Scientist: The target is a Pseudomonadota protein containing an archaeal/bacterial peptidase C-terminal domain, and the binder is a nanobody.

Target sequence: MIKSLTVSMAMLALVAPALAQDGIRIVAVQFARGASSAAMKGSIKGDEAVDYTVRVRAGQTLTVRLTTGNRSGYFNVTAPGADVAIFNGSISGKRFSVTIPSTGTYVVRVYLMRNAARRNDTANYTLNVAIL

Starting nanobody: EVQLVESGGGLVQPGGSLRLSCAASDYIFSKSNMGWYRQAPGKGREFVAAILRSGTAFYADSVKGRFTISRDNSKNTVYLQMNSLRAEDTAVYYCAANRLSKHGDTYWGQGTQVTVSS

This is the structural model for those sequences.
């Protein structure tokens, strides 16, 4: 089936409600029919974090971008079964693009850095996730 | 106590190769995914490669096929083999130990300069 990327670029992300785990809200990334990307808006305050889960097959490229007006808002990427992140956005900025070597569920965590979290700052953001 | 020490940087012609090394303390090496980041003048640090304790490696698209990350557990050392170097690879390369944290904690080395002459 030929996918239409034009529709998914606009704002057609479907984000299902997810159950919270350990005080971190979990959201499964879902792509609109025929789309290979999704844009998800959200807001976090203080110590809040949101985990976006996305299934990726080996050989696909996972691309993640974060846009926010709060300079202390970042994301990390964690591989399936790993205890630690493979990408730390607080250092590398707001774009990740990697061809995935192992099929599984990857976790993109959106959060505020420690000092901003302590100040109870708010970050409004858009997270763009693409599988190509 | 975290100690990461990079070495192996230098000046190389386009198309050339370099091998970077990063020595880590036993504590950090045994408990961390290890990685390489780089920072070009006037730019932020960007992700280059990461390797899990299992040996599974991840690469930025810009270096895939040219760079190889590996680890030697007996020496607590991570390597970055850089082949087919280009001018845009010029940067300070930093070794990193990424730890799971709600707030993104990462331990860094001091960096090693790689210059690809044009």
């Amino acid at each position: 089936m030929i996918k239409s990327l034009t529709v998914s670029m606009a704002m057609l992300a479907l984000v299902a409600p997810a159950l919270a785990q350990d005080g971190i809200r979990i959201v499964a990334v879902q792509f609109a029919r025929g789309a290979s990307s999704a844009a998800m808006k959200g807001s976090i305050k203080g110590d809040e974090a949101v985990d976006y889960t996305v299934r990726v097959r080996a050989g696909q490229t996972l691309t993640v971008r974060l846009t926010t007006g709060n300079r202390s808002g970042y994301f990390n990427v964690t591989a399936p079964g790993a205890d630690v992140a493979i990408f730390n956005g607080s250092i590398s900025g707001k774009r990740f693009s990697v061809t995935i070597p192992s099929t599984g569920t990857y976790v993109v965590r959106v959060y505020l850095m420690r000092n901003a979290a302590r100040r109870n700052d708010t970050a409004n953001y858009t997270l763009n996730v693409a599988i190509l | 106590e975290v100690q990461l020490v990079e070495s192996g940087g230098g000046l190389v012609q386009p198309g050339g190769s370099l091998r970077l090394s990063c020595a880590a303390s036993d504590y950090i090496f045994s408990k961390s995914n290890m990685g390489w980041y780089r920072q070009a003048p006037g730019k932020g640090r960007e992700f280059v490669a990461a390797i899990l304790r299992s040996g599974t490696a991840f690469y930025a698209d810009s270096v895939k096929g040219r760079f190889t990350i590996s680890r030697d557990n007996s020496k607590n050392t991570v390597y970055l083999q850089m082949n087919s170097l280009r001018a845009e690879d010029t940067a300070v390369y930093y070794c990193a130990a990424n730890r799971l944290s709600k707030h993104g904690d990462t331990y860094w080395g001091q960096g090693t300069q790689v210059t690809v002459s044009s």

Numbering runs sequentially along each chain, without an antibody scheme. How does the nanobody sit?

Colleague: All structures and effects on binding here are computed predictions, not measurements. The binder's Phe47 and Phe58 cover a largely hydrophobic target patch around Ile86, Phe87 and Val98. Its CDR3 loop reaches the target's Asp47, Asn88 and Arg114, while framework Asp61 hydrogen-bonds to target Ser97 and Thr99.

Scientist: Binder Phe58, in CDR2, rests against target Ala79, Ile86, Val98, Pro101 and Tyr106. Tell me whether methionine in place of Phe58 hurts or helps binding.

Colleague: It is predicted to hurt. The variant has no reliable placement, so its contacts are unknown. A flexible chain may cover this patch less well than a phenyl ring.

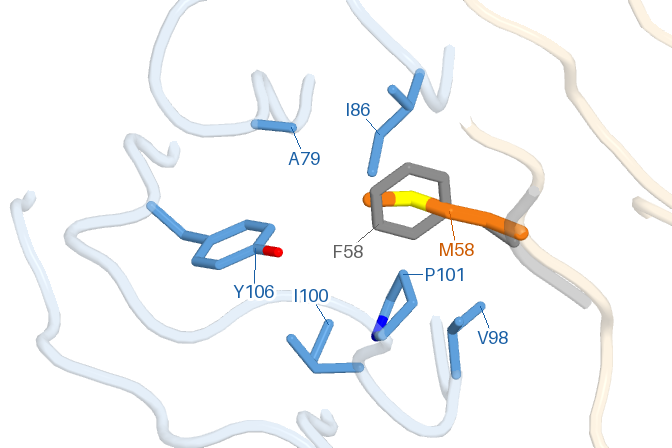
Methionine (orange) in place of binder Phe58 (gray), with target residues including Ile86, Val98 and Tyr106 in blue. Throughout, dashed lines are the polar contacts of just the one model drawn; the text goes by what most predictions agree on, which may be fewer bonds.

Scientist: Is valine in place of Phe58, on that same patch, bad news for binding?

Colleague: Yes, predicted binding suffers. The pose is again uncertain, but hydrophobicity alone seems insufficient, and valine probably lacks the reach.

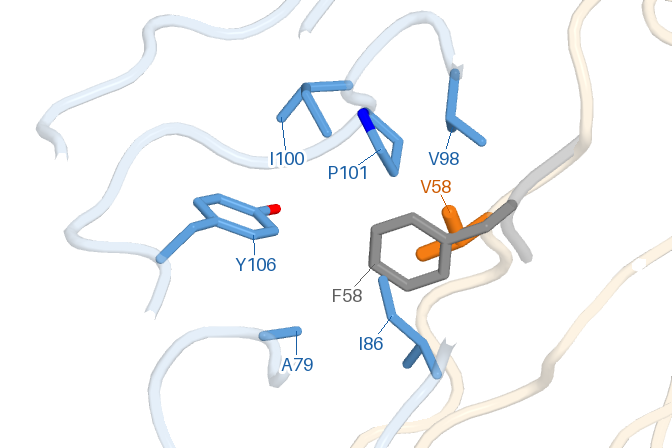
Valine in place of binder Phe58, with target Ala79, Ile86, Val98, Pro101 and Tyr106.

Scientist: Binder Ala57 only grazes target Pro101. How would histidine in place of Ala57 change engagement?

Colleague: It weakens modelled engagement. No dependable pose emerges to explain why, though this part of CDR2 may have little room for bulk.

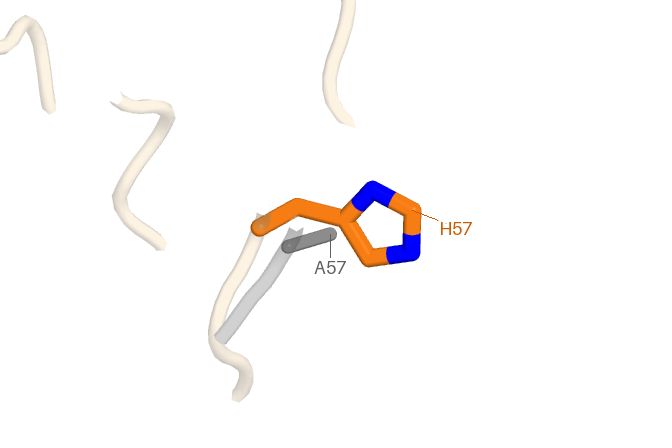
Histidine in place of binder Ala57, with no target residue near enough to draw.

Scientist: In CDR3, the backbone of Gly104 hydrogen-bonds to target Asn88. Would leucine in place of Gly104 help or hurt?

Colleague: Neither, really, in the prediction, so the starting design remains the incumbent, our best so far. Leucine touches target Asn76, Ala85 and Asn88 but lacks the backbone bond. The gain and loss may cancel.

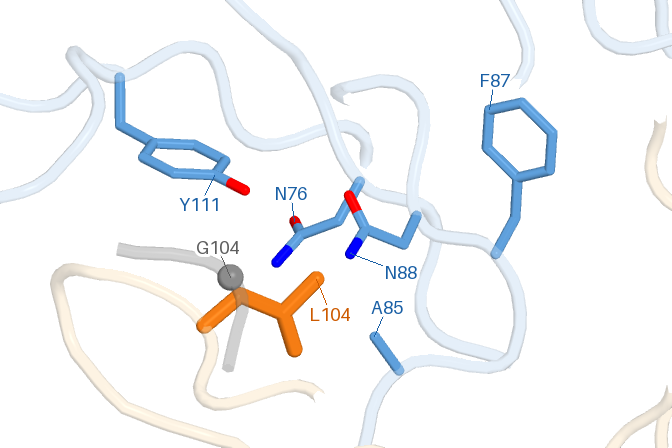
Leucine in place of binder Gly104, with target Asn76, Ala85 and Asn88.

Scientist: Does isoleucine in place of Gly104, the same partner of target Asn88, hurt or help?

Colleague: Neither, as predicted binding is about level. Isoleucine meets target Asn76 and Ala85 without the backbone bond, and binder Tyr37 loses contact with target Ser92. It looks like another even trade.

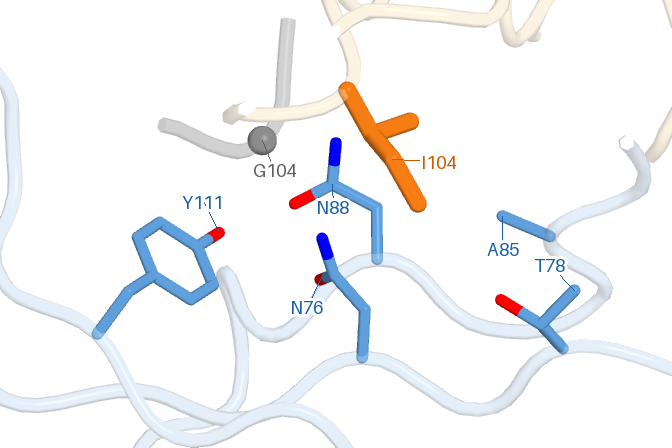
Isoleucine in place of binder Gly104, with target Asn76, Ala85 and Asn88.

Scientist: Frankly, is arginine in place of Gly104, beside target Asn88, bad news?

Colleague: Yes, binding is expected to suffer. The pose is too uncertain to read, but a long, positive side chain might be unwelcome near target Arg114.

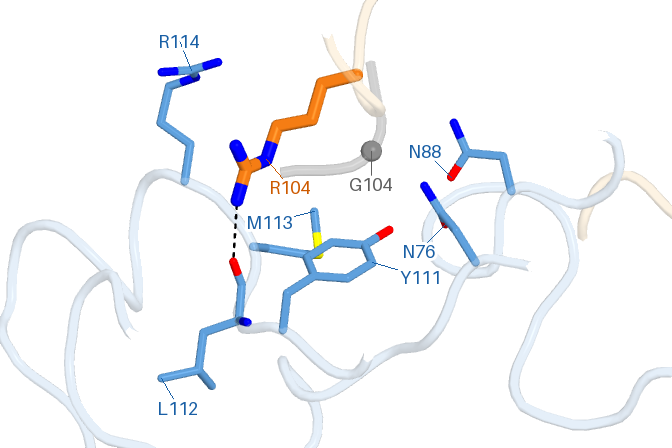
Arginine in place of binder Gly104, with target Asn88, Tyr111 and Arg114.

Scientist: Binder Lys102 lies against target Ile24 and hydrogen-bonds to the backbone of target Asp47. What would asparagine in place of Lys102 do to engagement?

Colleague: It weakens predicted engagement and leaves no trustworthy pose. Asparagine is plausibly too short to supply both lysine's hydrocarbon stretch and its distant hydrogen-bond donor.

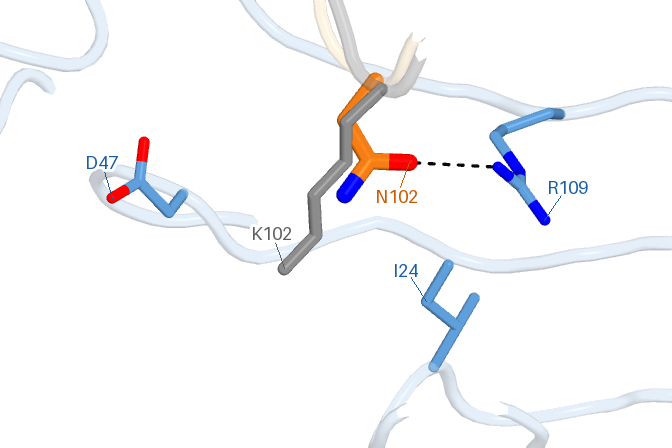
Asparagine in place of binder Lys102, with target Ile24, Asp47 and Arg109.

Scientist: Binder Gly104 and Thr106 both hydrogen-bond to target Asn88. Would valine in place of Gly104, together with glutamate in place of Thr106, help or hurt?

Colleague: Neither, really. Computed binding is similar, and the incumbent stays. Valine touches target Asn76, while glutamate bonds to target Asn88 and leans on Ile91. Binder His103 loses its hydrogen bond to target Asp47. The two mutations could be masking each other's effects.

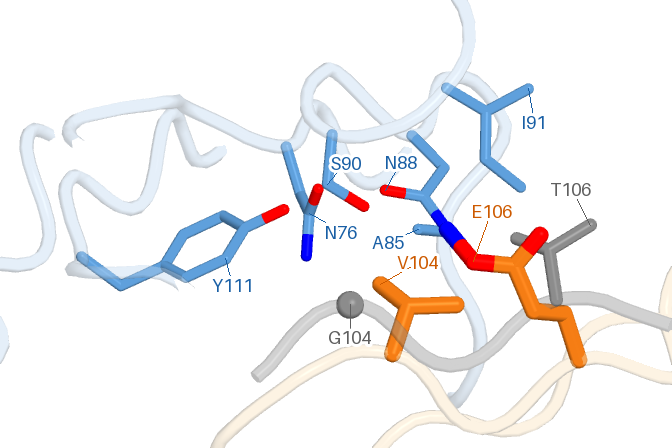
Valine in place of binder Gly104 and glutamate in place of Thr106, with target Asn76, Asn88 and Ile91.

Scientist: Say whether alanine in place of Thr106, removing the threonine that bonds to target Asn88, hurts or helps.

Colleague: It helps greatly in the prediction, and this variant becomes the incumbent. Alanine only brushes target Asn88 and Ile91, but binder Asn98 now settles against Asn88, hydrogen-bonding to it and to the backbone of target Ala85. Binder Asn33 gives up its packing against target Val84. The small side chain probably lets Asn98 move in, so removing one bond can make room for better ones.

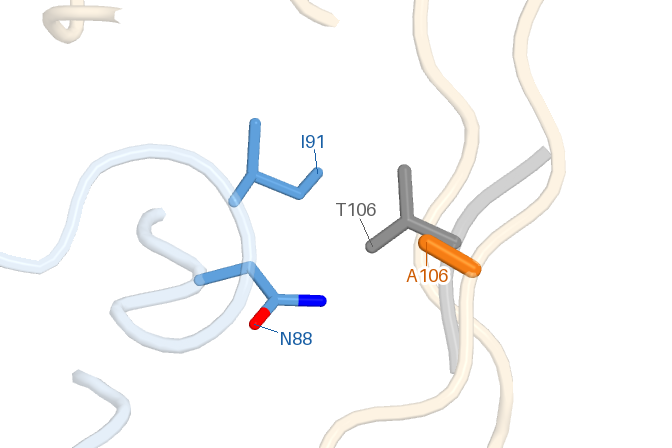
Alanine in place of binder Thr106, with target Asn88 and Ile91.

Scientist: Binder Leu100 now skims target Asp83 and Val84, as Ala106 skims Asn88 and Ile91. Is asparagine in place of Leu100, with valine in place of Ala106, bad news?

Colleague: Yes, predicted binding suffers badly. Asn100 hardly reaches target Val84, Val106 presses on target Asn88, and binder Asn98 loses its new contacts. Binder Arg53 gains a salt bridge to target Asp83, and binder Asn33 regains its packing, without rescuing the variant. Valine, branched like threonine, may crowd out Asn98, though neither mutation is isolated.

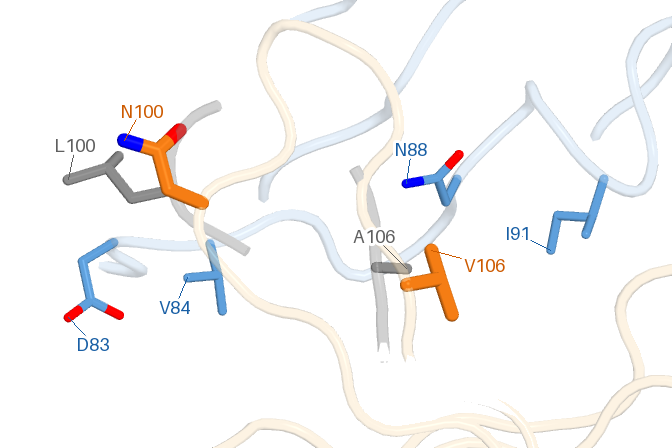
Asparagine in place of binder Leu100 and valine in place of Ala106, with target Asp83, Val84, Asn88 and Ile91.

Scientist: Binder Ala57 still makes only glancing contact with target Pro101. How would glycine in place of Ala57 change engagement?

Colleague: It strengthens modelled engagement, so Gly57 joins Ala106 in the incumbent. Glycine also just grazes Pro101, while binder Phe58 and Trp108 lose contact with target Ile100 and Ile91, respectively. The contacts don't explain the gain. Extra backbone freedom in CDR2 is one possibility.

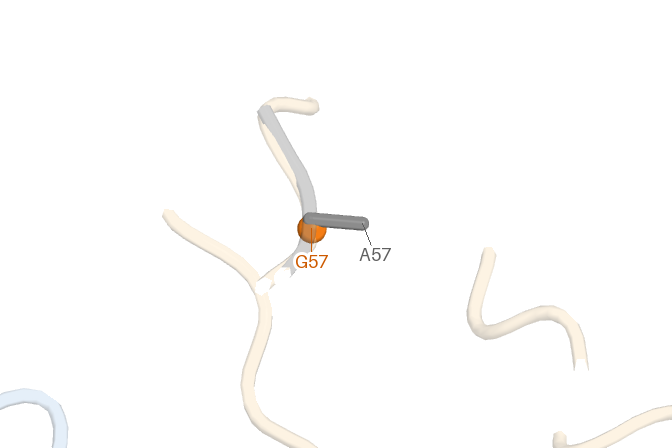
Glycine in place of binder Ala57, with no target residue near enough to draw.

Scientist: Binder Asn98 bonds to target Ala85 and Asn88. Binder His103 bonds to target Asp47 and the Leu112 backbone, and lies against Met113 and Arg114. Would isoleucine in place of Asn98, plus arginine in place of His103, help or hurt?

Colleague: The pair is predicted to hurt. Isoleucine touches target Ala85, but its side chain cannot hydrogen-bond. Arginine keeps the Leu112 bond, forms a salt bridge with target Asp47 and adds backbone bonds to target Asn76 and Asn88, yet sits near the positive Arg114. Among other shifts, binder Gly104 loses a backbone bond to target Ser90. Lost bonds, charge repulsion or both could be responsible.

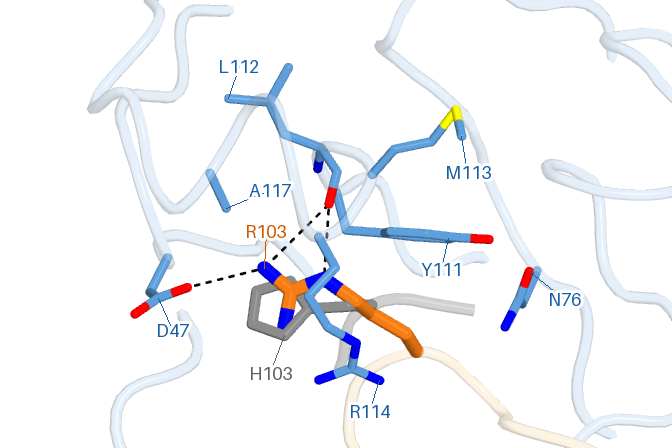
Arginine in place of binder His103, with target Asp47, Leu112 and Arg114.

Scientist: Binder Leu52 contacts target Ala79 and Ile86, and binder Leu100 contacts target Asp83. Does isoleucine in place of Leu52, with lysine in place of Leu100, hurt or help?

Colleague: It helps predicted binding, and both mutations enter the incumbent. Lysine keeps the Asp83 contact and adds a salt bridge to it. Isoleucine scarcely reaches target Ile86, and binder Lys102 loses a bond to the backbone of target Asp22. Pairing opposite charges is a plausible reason, but neither mutation can take sole credit.

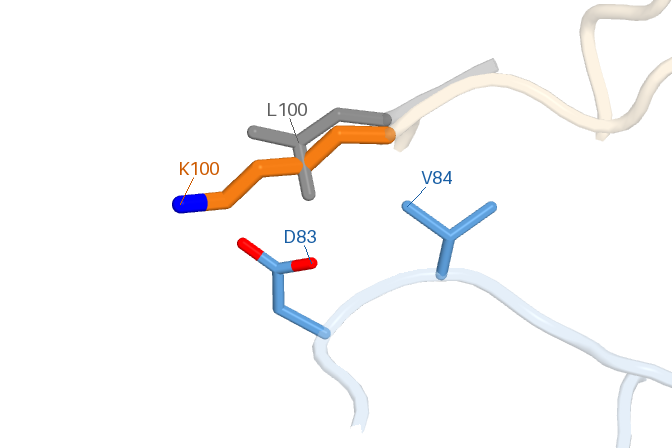
Lysine in place of binder Leu100, with target Asp83 and Val84.

Scientist: Binder Ala50 touches target Ile86, and the Gly104 backbone bonds to target Asn88 and Ser90. Is phenylalanine in place of both Ala50 and Gly104 bad news?

Colleague: Yes, computed binding falls sharply. Phe50 still touches Ile86, and Phe104 meets target Asn76, Ala85, Arg109 and Tyr111. However, glycine's backbone bonds vanish, as do the bonds from binder Tyr37 and Asn98 to target Asn88. Bulk from either ring may disrupt that network, outweighing new bonds from binder Arg45 and Asp61.

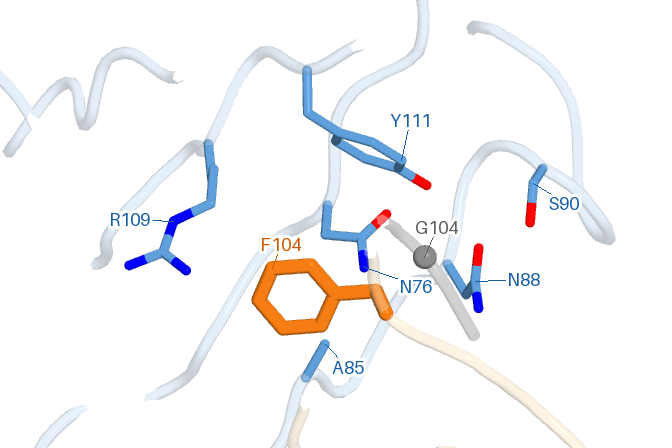
Phenylalanine in place of binder Gly104, with target Asn76, Asn88, Ser90 and Tyr111.

Scientist: Binder Phe58 still covers target Ala79, Ile86, Val98, Pro101 and Tyr106. How would tryptophan in place of Phe58 change engagement?

Colleague: It weakens predicted engagement. Tryptophan keeps those contacts and adds a hydrogen bond to target Tyr106, and binder Asp61 and Lys102 gain bonds too, so the contacts don't account for the loss. Taken with methionine and valine, it suggests the patch suits phenylalanine's particular size and shape.

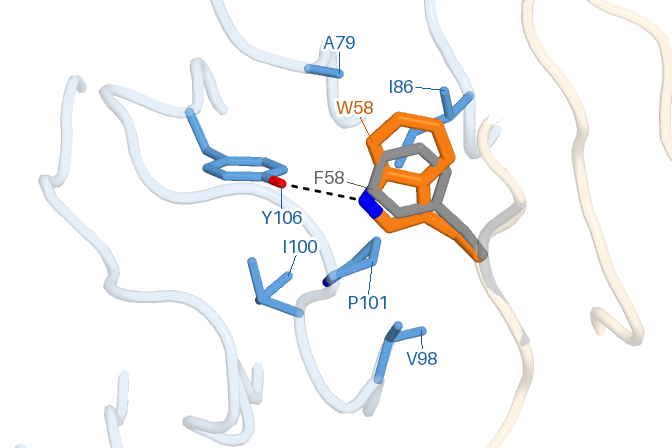
Tryptophan in place of binder Phe58, with target Ile86, Val98, Pro101 and Tyr106.

Scientist: Would proline in place of Gly104, whose backbone bonds to target Asn88 and Ser90, help or hurt?

Colleague: It is predicted to hurt a great deal. Proline touches target Tyr111 but makes neither bond. Binder Lys100 loses its salt bridge, and binder Lys102 and His103 lose packing against target Asp47 and Arg114, despite some new bonds elsewhere. Proline has no backbone amide hydrogen, and its rigid ring probably reshapes CDR3.

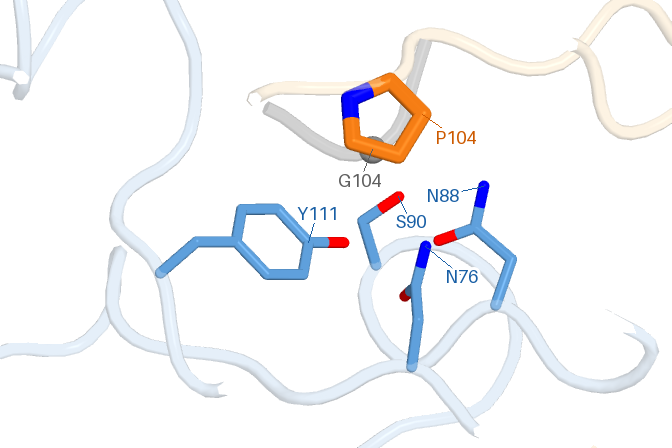
Proline in place of binder Gly104, with target Asn76, Asn88, Ser90 and Tyr111.

Scientist: Which design comes out best overall?

Colleague: The one with isoleucine in place of Leu52, glycine in place of Ala57, lysine in place of Leu100 and alanine in place of Thr106. Its predicted binding is far better than the starting design's, and its interface is modelled with confidence.

Final nanobody: EVQLVESGGGLVQPGGSLRLSCAASDYIFSKSNMGWYRQAPGKGREFVAAIIRSGTGFYADSVKGRFTISRDNSKNTVYLQMNSLRAEDTAVYYCAANRKSKHGDAYWGQGTQVTVSS

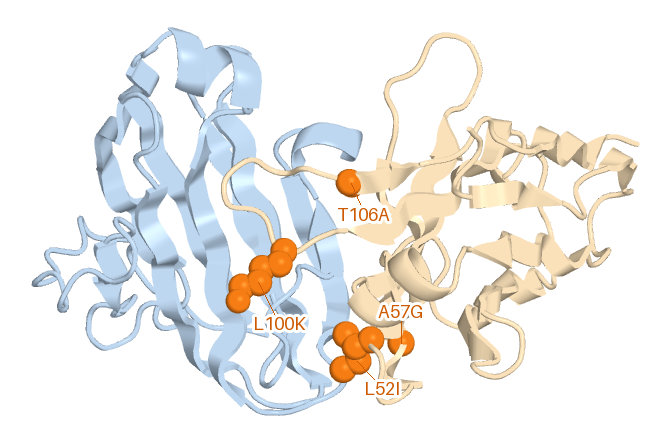
The final complex, with the target pale blue, the binder pale orange and side chains that differ from the start as orange spheres.

Scientist: So what does this target want from a binder?

Colleague: The predictions favor phenylalanine at binder position 58 on the hydrophobic patch, supported by Phe47, with glycine at 57. Around target Asn88, they favor hydrogen bonds from binder Tyr37, Asn98 and the Gly104 backbone, with a small alanine at 106 apparently leaving room.

In the rest of CDR3, the favored design matches the target's polar groups. Binder Lys100 pairs with Asp83, though it comes together with Ile52. Binder Lys102 and His103 engage target Asp47, and binder Asp105 pairs with target Arg114.

The predictions argue against methionine, valine or tryptophan at binder position 58, histidine at 57, asparagine at 102, and arginine or proline at 104, where aliphatic side chains bring no gain. Paired mutations that strip Asn98 of its bond to target Asn88 also fare poorly. They favor preserving that polar network over adding bulk for extra contact.